# An antibody Fv against the molybdopterin synthase sulfur carrier subunit

The binder covers a stretch of strands and neighboring loops on the molybdopterin synthase sulfur carrier subunit, together with its C-terminal tail. All structures and binding effects described here are computed, not measured.

Target: MSGTVNVKILFFAKAREIFGKSVDYLEVETPITHKNLLEIIVNHYSLNQLRNQIILSINQDFLEPGDQILTLKPGDELAVIPPLSGG

Starting design: VH: EVQLVESGGGLVQPGRSLRLSCAASGFTSSYSVDHWARQVPGKGLEWVSGIDTILKRIEYADSVKGRFAMSRDNAKNSLYLEMNSLRTEDTALYYCAKLYVTVKDGTLYIGGVWGQGTTVTVSS VL: DIQMTQSPSSLSASVGDRVTITCRASQSVSKELSWYQQKPGKAPKLLINSASTLQSGVPPWFSGSGSGTDFTLTISSLQPEDFATYYCQQYEAVPWTFGQGTKVEIK

Numbering is sequential along each chain, rather than by an antibody scheme. Binder residues are marked heavy or light, and all others belong to the target. Each design is built on and compared with the reference, the best design so far.

## Heavy G106->K

Heavy G106, in CDR-H3, only grazes target L10, F12 and E77. With G106->K, predicted binding comes out about equal to the reference, and the mutation is not kept. The lysine lies against L10 but brings its positive charge near target K8, so repulsion may cancel the added packing.

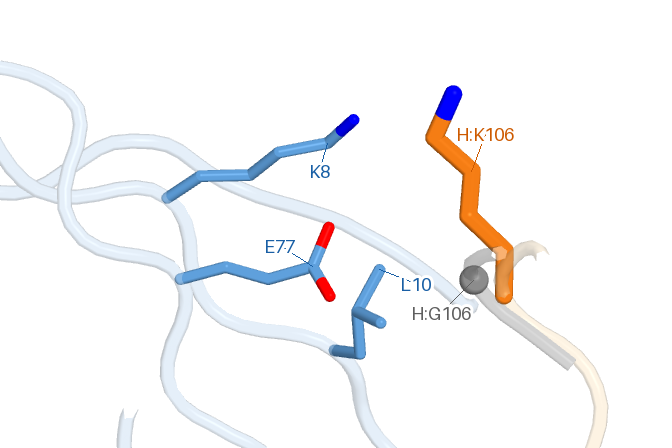
Heavy G106->K beside target K8, L10 and E77, with the old side chain gray, the new one orange and target residues blue. The close-ups each come from a single predicted structure, whose polar contacts are dashed; only those that persist from model to model count as bonds in the text.

## Heavy T53->V

Heavy T53, in CDR-H2, makes only glancing contact with target E64. The computed effect of T53->V on binding is null, and threonine stays. Valine is just as peripheral, which suggests that the hydroxyl does little at the interface.

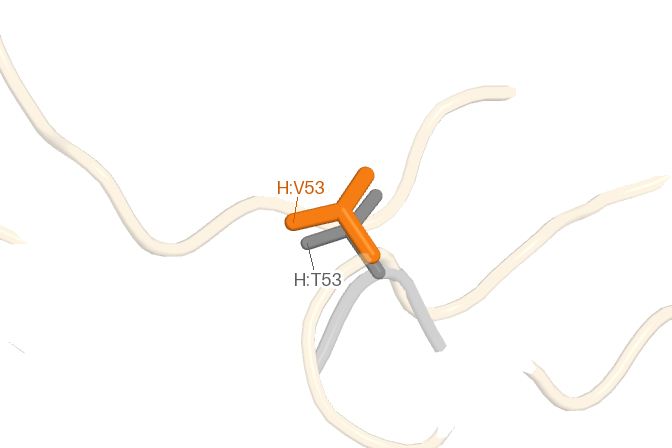
Heavy T53->V, with no target residue close enough to be drawn.

## Heavy Y31->T + heavy L55->F

Heavy Y31, in CDR-H1, rests on target I55, F62 and L84 and hydrogen-bonds to the L84 backbone. Heavy L55, in CDR-H2, contacts target Q53, I55 and P83. The pair is predicted to weaken the interaction greatly and is discarded. The complex cannot be modelled reliably, so new contacts are unknown. Losing the tyrosine ring, crowding by phenylalanine, or both could be responsible.

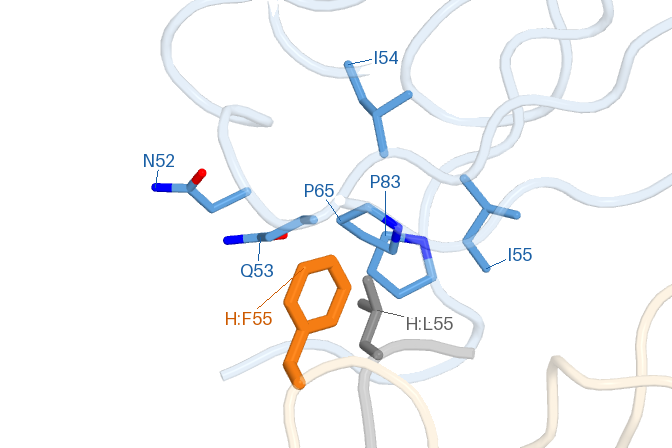
Heavy L55->F with target N52, Q53, I54, I55, P65 and P83.

## Heavy G106->E

Heavy G106 has no side chain to offer the nearby target L10, F12 and E77. Following G106->E, the binder is predicted to bind more strongly, and this design becomes the reference. Glutamate packs against L10 and forms a salt bridge with target K8, although it also sits near the like-charged E77. Lysine reaches L10 too without a benefit, so the charge pairing with K8 is the likely difference.

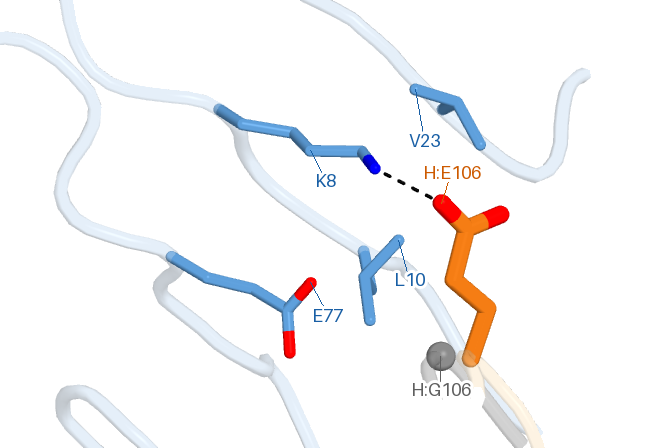
Heavy G106->E with target K8, L10, V23 and E77.

## Heavy V103->I + heavy K104->E + light E92->D

In CDR-H3, heavy V103 leans on target F12, while heavy K104 has no lasting contact. Light E92, in CDR-L3, shares a backbone hydrogen bond with target G86. This variant is expected to match the affinity of the reference and is not adopted. Isoleucine extends the packing to target Q60, F62 and I81, heavy E104 remains free, and light D92 lacks the hydrogen bond. A gain and a loss may offset each other.

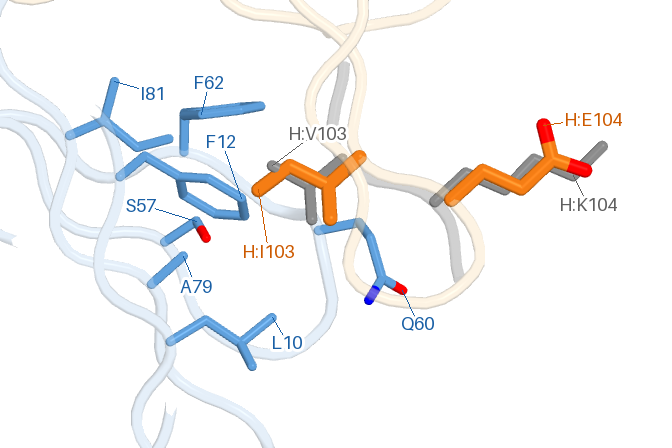
Heavy V103->I + heavy K104->E with target L10, F12, S57, Q60, F62, A79 and I81.

## Heavy V103->I + light V94->A

Heavy V103 contacts target F12, and light V94, in CDR-L3, holds no steady contact. The pair is a predicted gain for binding, and both mutations enter the reference. Isoleucine spans target F12, Q60 and F62, while alanine stays clear of the target. Fuller coverage of this aromatic patch is a plausible reason, but neither mutation is tested alone, and the previous design carries the same isoleucine without improving.

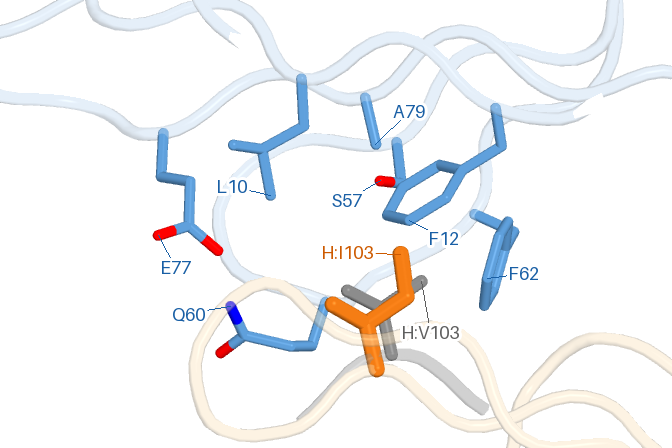
Heavy V103->I with target L10, F12, S57, Q60, F62, E77 and A79.

## Heavy V101->A

Heavy V101, in CDR-H3, sits against target F62 and L84. With V101->A, modelled binding comes out level with the reference, which stays unchanged. Alanine still reaches both residues, so valine's extra methyl groups seem dispensable. Elsewhere, heavy D52 settles against target S85 and heavy L99 loses L84.

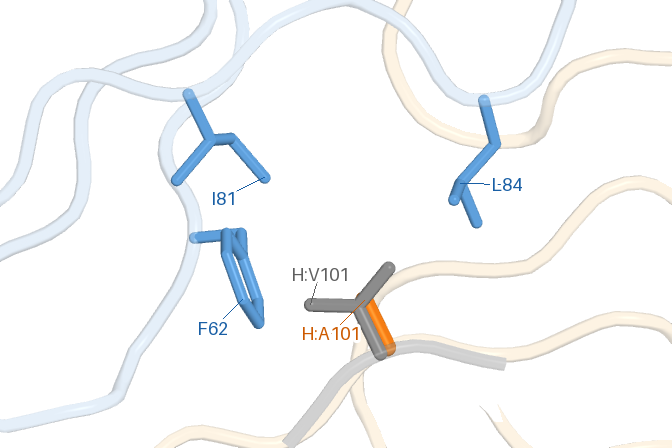
Heavy V101->A with target F62, I81 and L84.

## Heavy V33->N

Heavy V33, in CDR-H1, touches L84 in the target's tail. V33->N has no appreciable computed effect on binding and is set aside. Asparagine keeps the L84 contact, and light Y91, light E92 and light W96 gain hydrogen bonds to target S85. These may merely repay the cost of placing a polar group against a leucine.

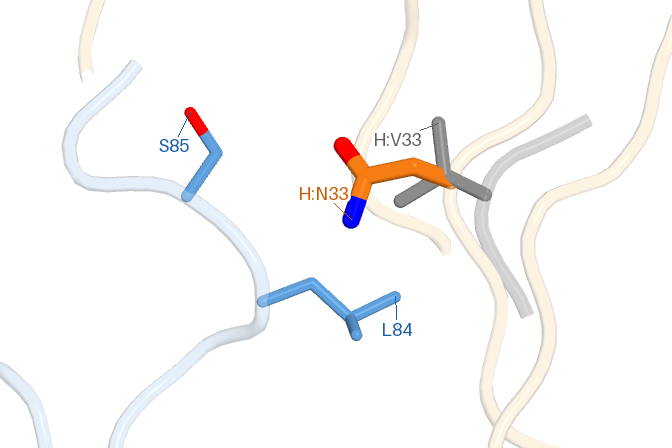
Heavy V33->N with target L84 and S85.

## Heavy S30->G + heavy V33->L + heavy R57->T

Heavy S30 hydrogen-bonds to the backbone of target F62, heavy V33 contacts L84, and heavy R57, in CDR-H2, lies against G87. Together the mutations are predicted to leave the interaction much as it is, and none is kept. Leucine covers L84 and S85, but glycine gives up the hydrogen bond and threonine loses touch with the target. Other contacts with the tail shift, apparently in an even trade.

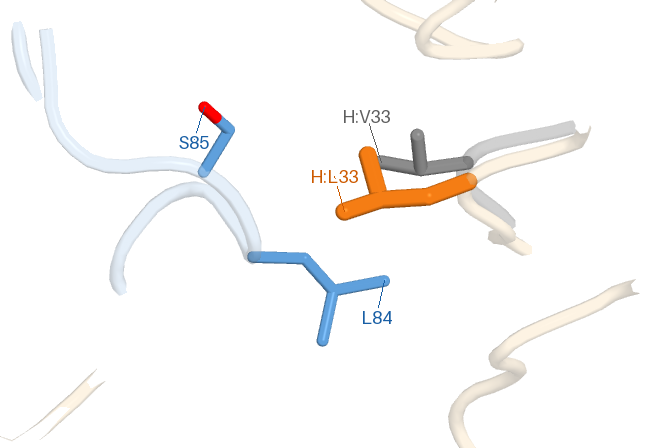
Heavy V33->L with target L84 and S85.

## Light S30->Y + light A93->S

Neither light S30, in CDR-L1, nor light A93, in CDR-L3, contacts the target consistently. Following these mutations, the binder is expected to bind about as strongly as before, so the reference stands. Neither replacement finds a steady partner, which probably explains the result.

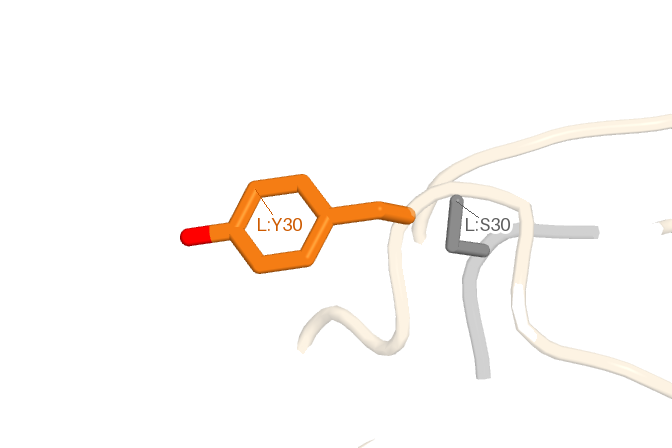
Light S30->Y, with no target residue near enough to be shown.

## Heavy L99->F + heavy V101->A + light S30->Y

Heavy L99, in CDR-H3, contacts target L84, heavy V101 contacts F62 and L84, and light S30 has no regular partner. This variant is predicted to gain affinity, and it becomes the reference.

Heavy F99 and heavy A101 both meet L84. Light Y30 now lies against the helical target residues K14 and E17 and hydrogen-bonds to E17, while light E92 gains a backbone hydrogen bond with G87. The alanine and tyrosine each appear earlier without benefit, so the combination may matter: repacking around L84 could bring the light chain within reach of the helix. Phenylalanine is never tested alone.

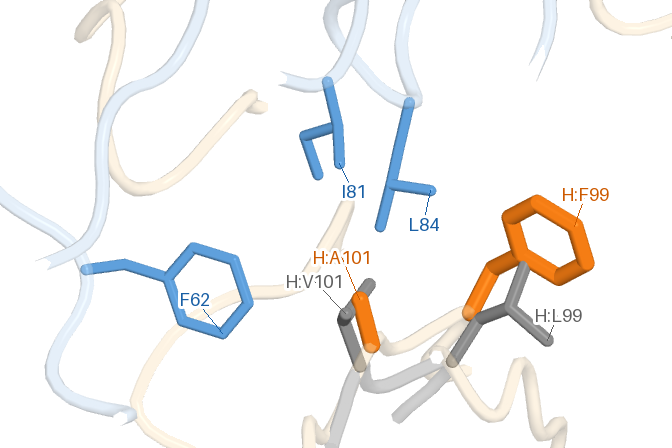
Heavy V101->A + heavy L99->F with target F62, I81 and L84.

## Heavy Y31->W + light Y30->W

Heavy Y31 packs against target I55, F62, I81 and L84 and bonds to the L84 backbone. Light Y30 contacts target K14 and E17, with a hydrogen bond to the latter. The double mutation is a predicted loss for binding and is dropped. Heavy W31 adds P83 and light W30 retains only K14, but both tyrosine hydrogen bonds disappear. Heavy D52 also loses S85, and heavy F99 loses L84. Larger rings seem a poor substitute for well-placed hydroxyls, though the two sites cannot be separated.

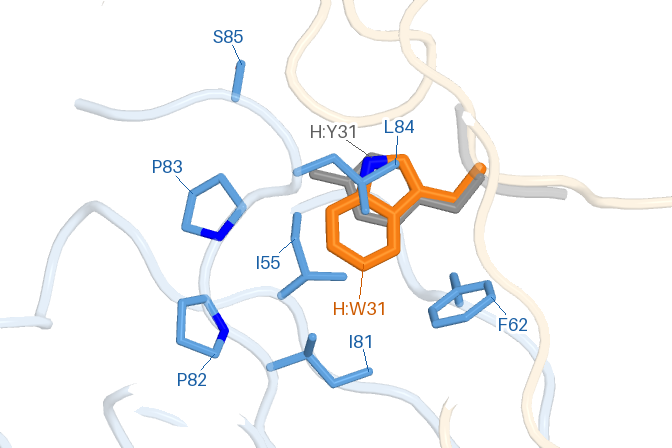
Heavy Y31->W with target I55, F62, I81, P82, P83, L84 and S85.

## Heavy R57->K + light E32->P + light A94->I

Heavy R57 hydrogen-bonds to target S85 and the G86 backbone. Light E32 has no stable contact, and light A94 brushes S85. With these mutations, computed binding comes out about equal to the reference, and they are not retained. Lysine loses both hydrogen bonds, while proline and isoleucine add no contacts. Bonds to a probably flexible tail end may be worth little.

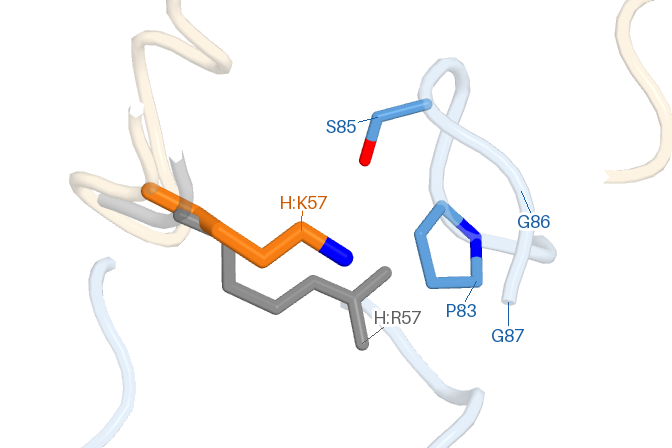
Heavy R57->K with target P83, S85, G86 and G87.

## Heavy T53->S + heavy A101->F + heavy I103->Y

Heavy T53 has no persistent contact, heavy A101 touches target L84, and heavy I103 rests on Q60 and F62. The predicted effect on binding is strongly unfavorable, and the reference is unchanged.

Serine only skims target E64, and phenylalanine contacts L84. Tyrosine spreads across target L10, F12, S57, Q60, F62, A79 and I81, with hydrogen bonds to S57 and Q60. However, heavy Y31 loses both its packing and its hydrogen bond with L84. The added bulk in CDR-H3 may disturb a central contact that the new ones cannot replace.

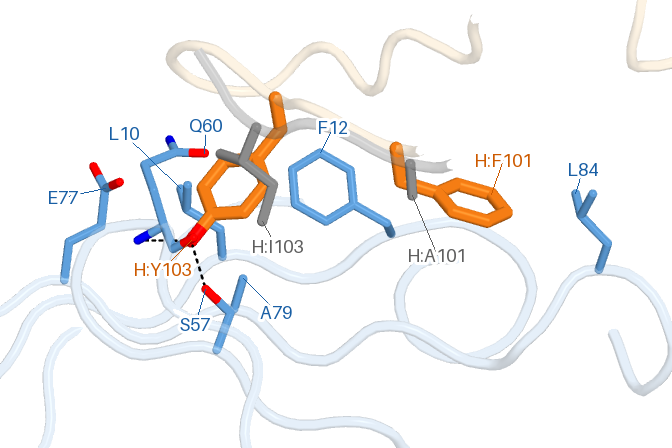
Heavy I103->Y + heavy A101->F with target L10, F12, S57, Q60, E77, A79 and L84.

## Heavy I103->L

Heavy I103 lies against target Q60 and F62. I103->L is predicted to leave the interaction essentially alone, so isoleucine stays. Leucine keeps Q60 and trades F62 for F12, suggesting that either branching pattern suits this patch.

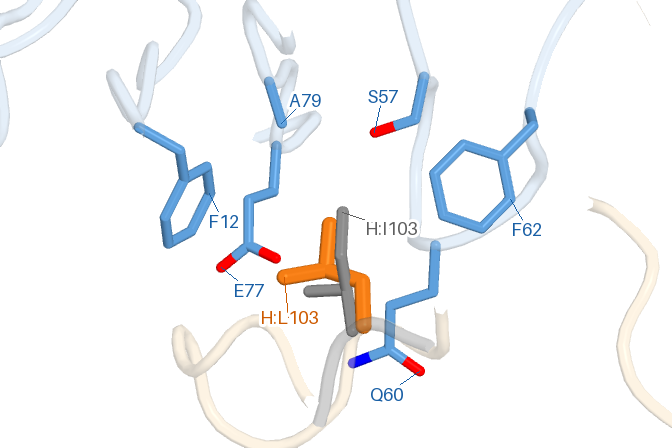
Heavy I103->L with target F12, S57, Q60, F62, E77 and A79.

## Heavy Y31->R + heavy D52->S + heavy L108->Y

Heavy Y31 contacts target I55, F62, I81 and L84, heavy D52 hydrogen-bonds to S85, and heavy L108 covers F12 and I81. Following these mutations, the binder is expected to bind far more weakly, and all are discarded. No trustworthy arrangement of the complex emerges. A charge on the hydrophobic patch, a lost hydrogen bond and crowding near F12 are all possible causes.

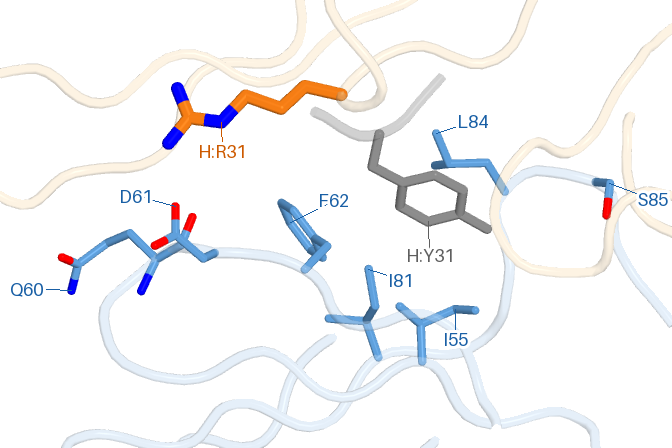
Heavy Y31->R, laid onto the earlier design's pose, with target I55, Q60, D61, F62, I81, L84 and S85.

## Heavy K56->R + heavy I103->S + light Y91->W

Heavy K56 lies against target E64, heavy I103 covers Q60 and F62, and light Y91 just reaches L84, S85 and G86. This variant is predicted to lose a great deal of affinity and is not kept. Arginine forms a salt bridge with E64 and tryptophan meets L84, but serine hardly reaches Q60, and heavy I54 loses target F62 and L63. Reduced hydrophobic cover over F62 is a plausible cause, although no mutation is isolated.

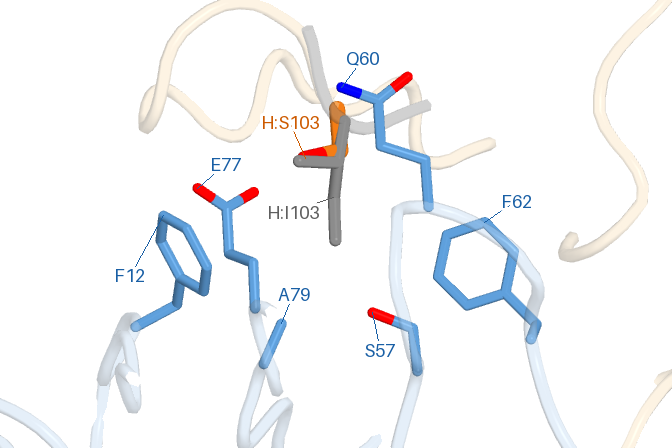
Heavy I103->S with target F12, S57, Q60, F62, E77 and A79.

## What the target wants from a binder

The best design overall carries heavy L99->F + heavy V101->A + heavy V103->I + heavy G106->E + light S30->Y + light V94->A. Its interface is modelled with confidence, and its predicted binding is far stronger than that of the starting design.

Final design: VH: EVQLVESGGGLVQPGRSLRLSCAASGFTSSYSVDHWARQVPGKGLEWVSGIDTILKRIEYADSVKGRFAMSRDNAKNSLYLEMNSLRTEDTALYYCAKFYATIKDETLYIGGVWGQGTTVTVSS VL: DIQMTQSPSSLSASVGDRVTITCRASQSVYKELSWYQQKPGKAPKLLINSASTLQSGVPPWFSGSGSGTDFTLTISSLQPEDFATYYCQQYEAAPWTFGQGTKVEIK

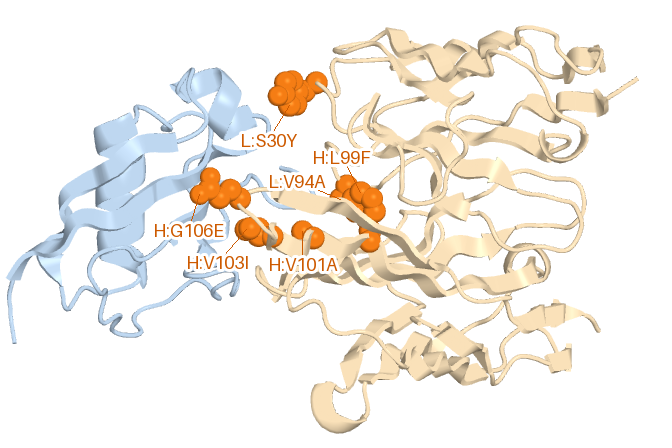
The whole final complex, with the target pale blue, the binder pale orange and side chains that differ from the start as orange spheres.

The predictions favor close hydrophobic cover of target F12, I55, F62, I81 and L84. Tyrosine at heavy 31 combines that packing with a backbone hydrogen bond, and every design replacing it fares worse, though always alongside other mutations. Heavy I54, L55 and L108 add nonpolar cover, while heavy V33, F99 and A101 surround L84. Heavy 101 works with alanine or valine, and heavy 103 with isoleucine or leucine.

Around this core, the models favor glutamate at heavy 106 facing target K8, the only gain traced to a single mutation. Heavy D52 bonds to S85, and tyrosine at light 30 engages K14 and E17 when accompanied by heavy F99 and A101. Heavy 53 and 57 appear tolerant.

The predictions argue against combinations that put large aromatics at both heavy 101 and 103, shrink heavy 103 to serine, or give up the tyrosine hydrogen bonds. Extra contacts elsewhere do not appear to compensate for loosening the hold on F62 and L84.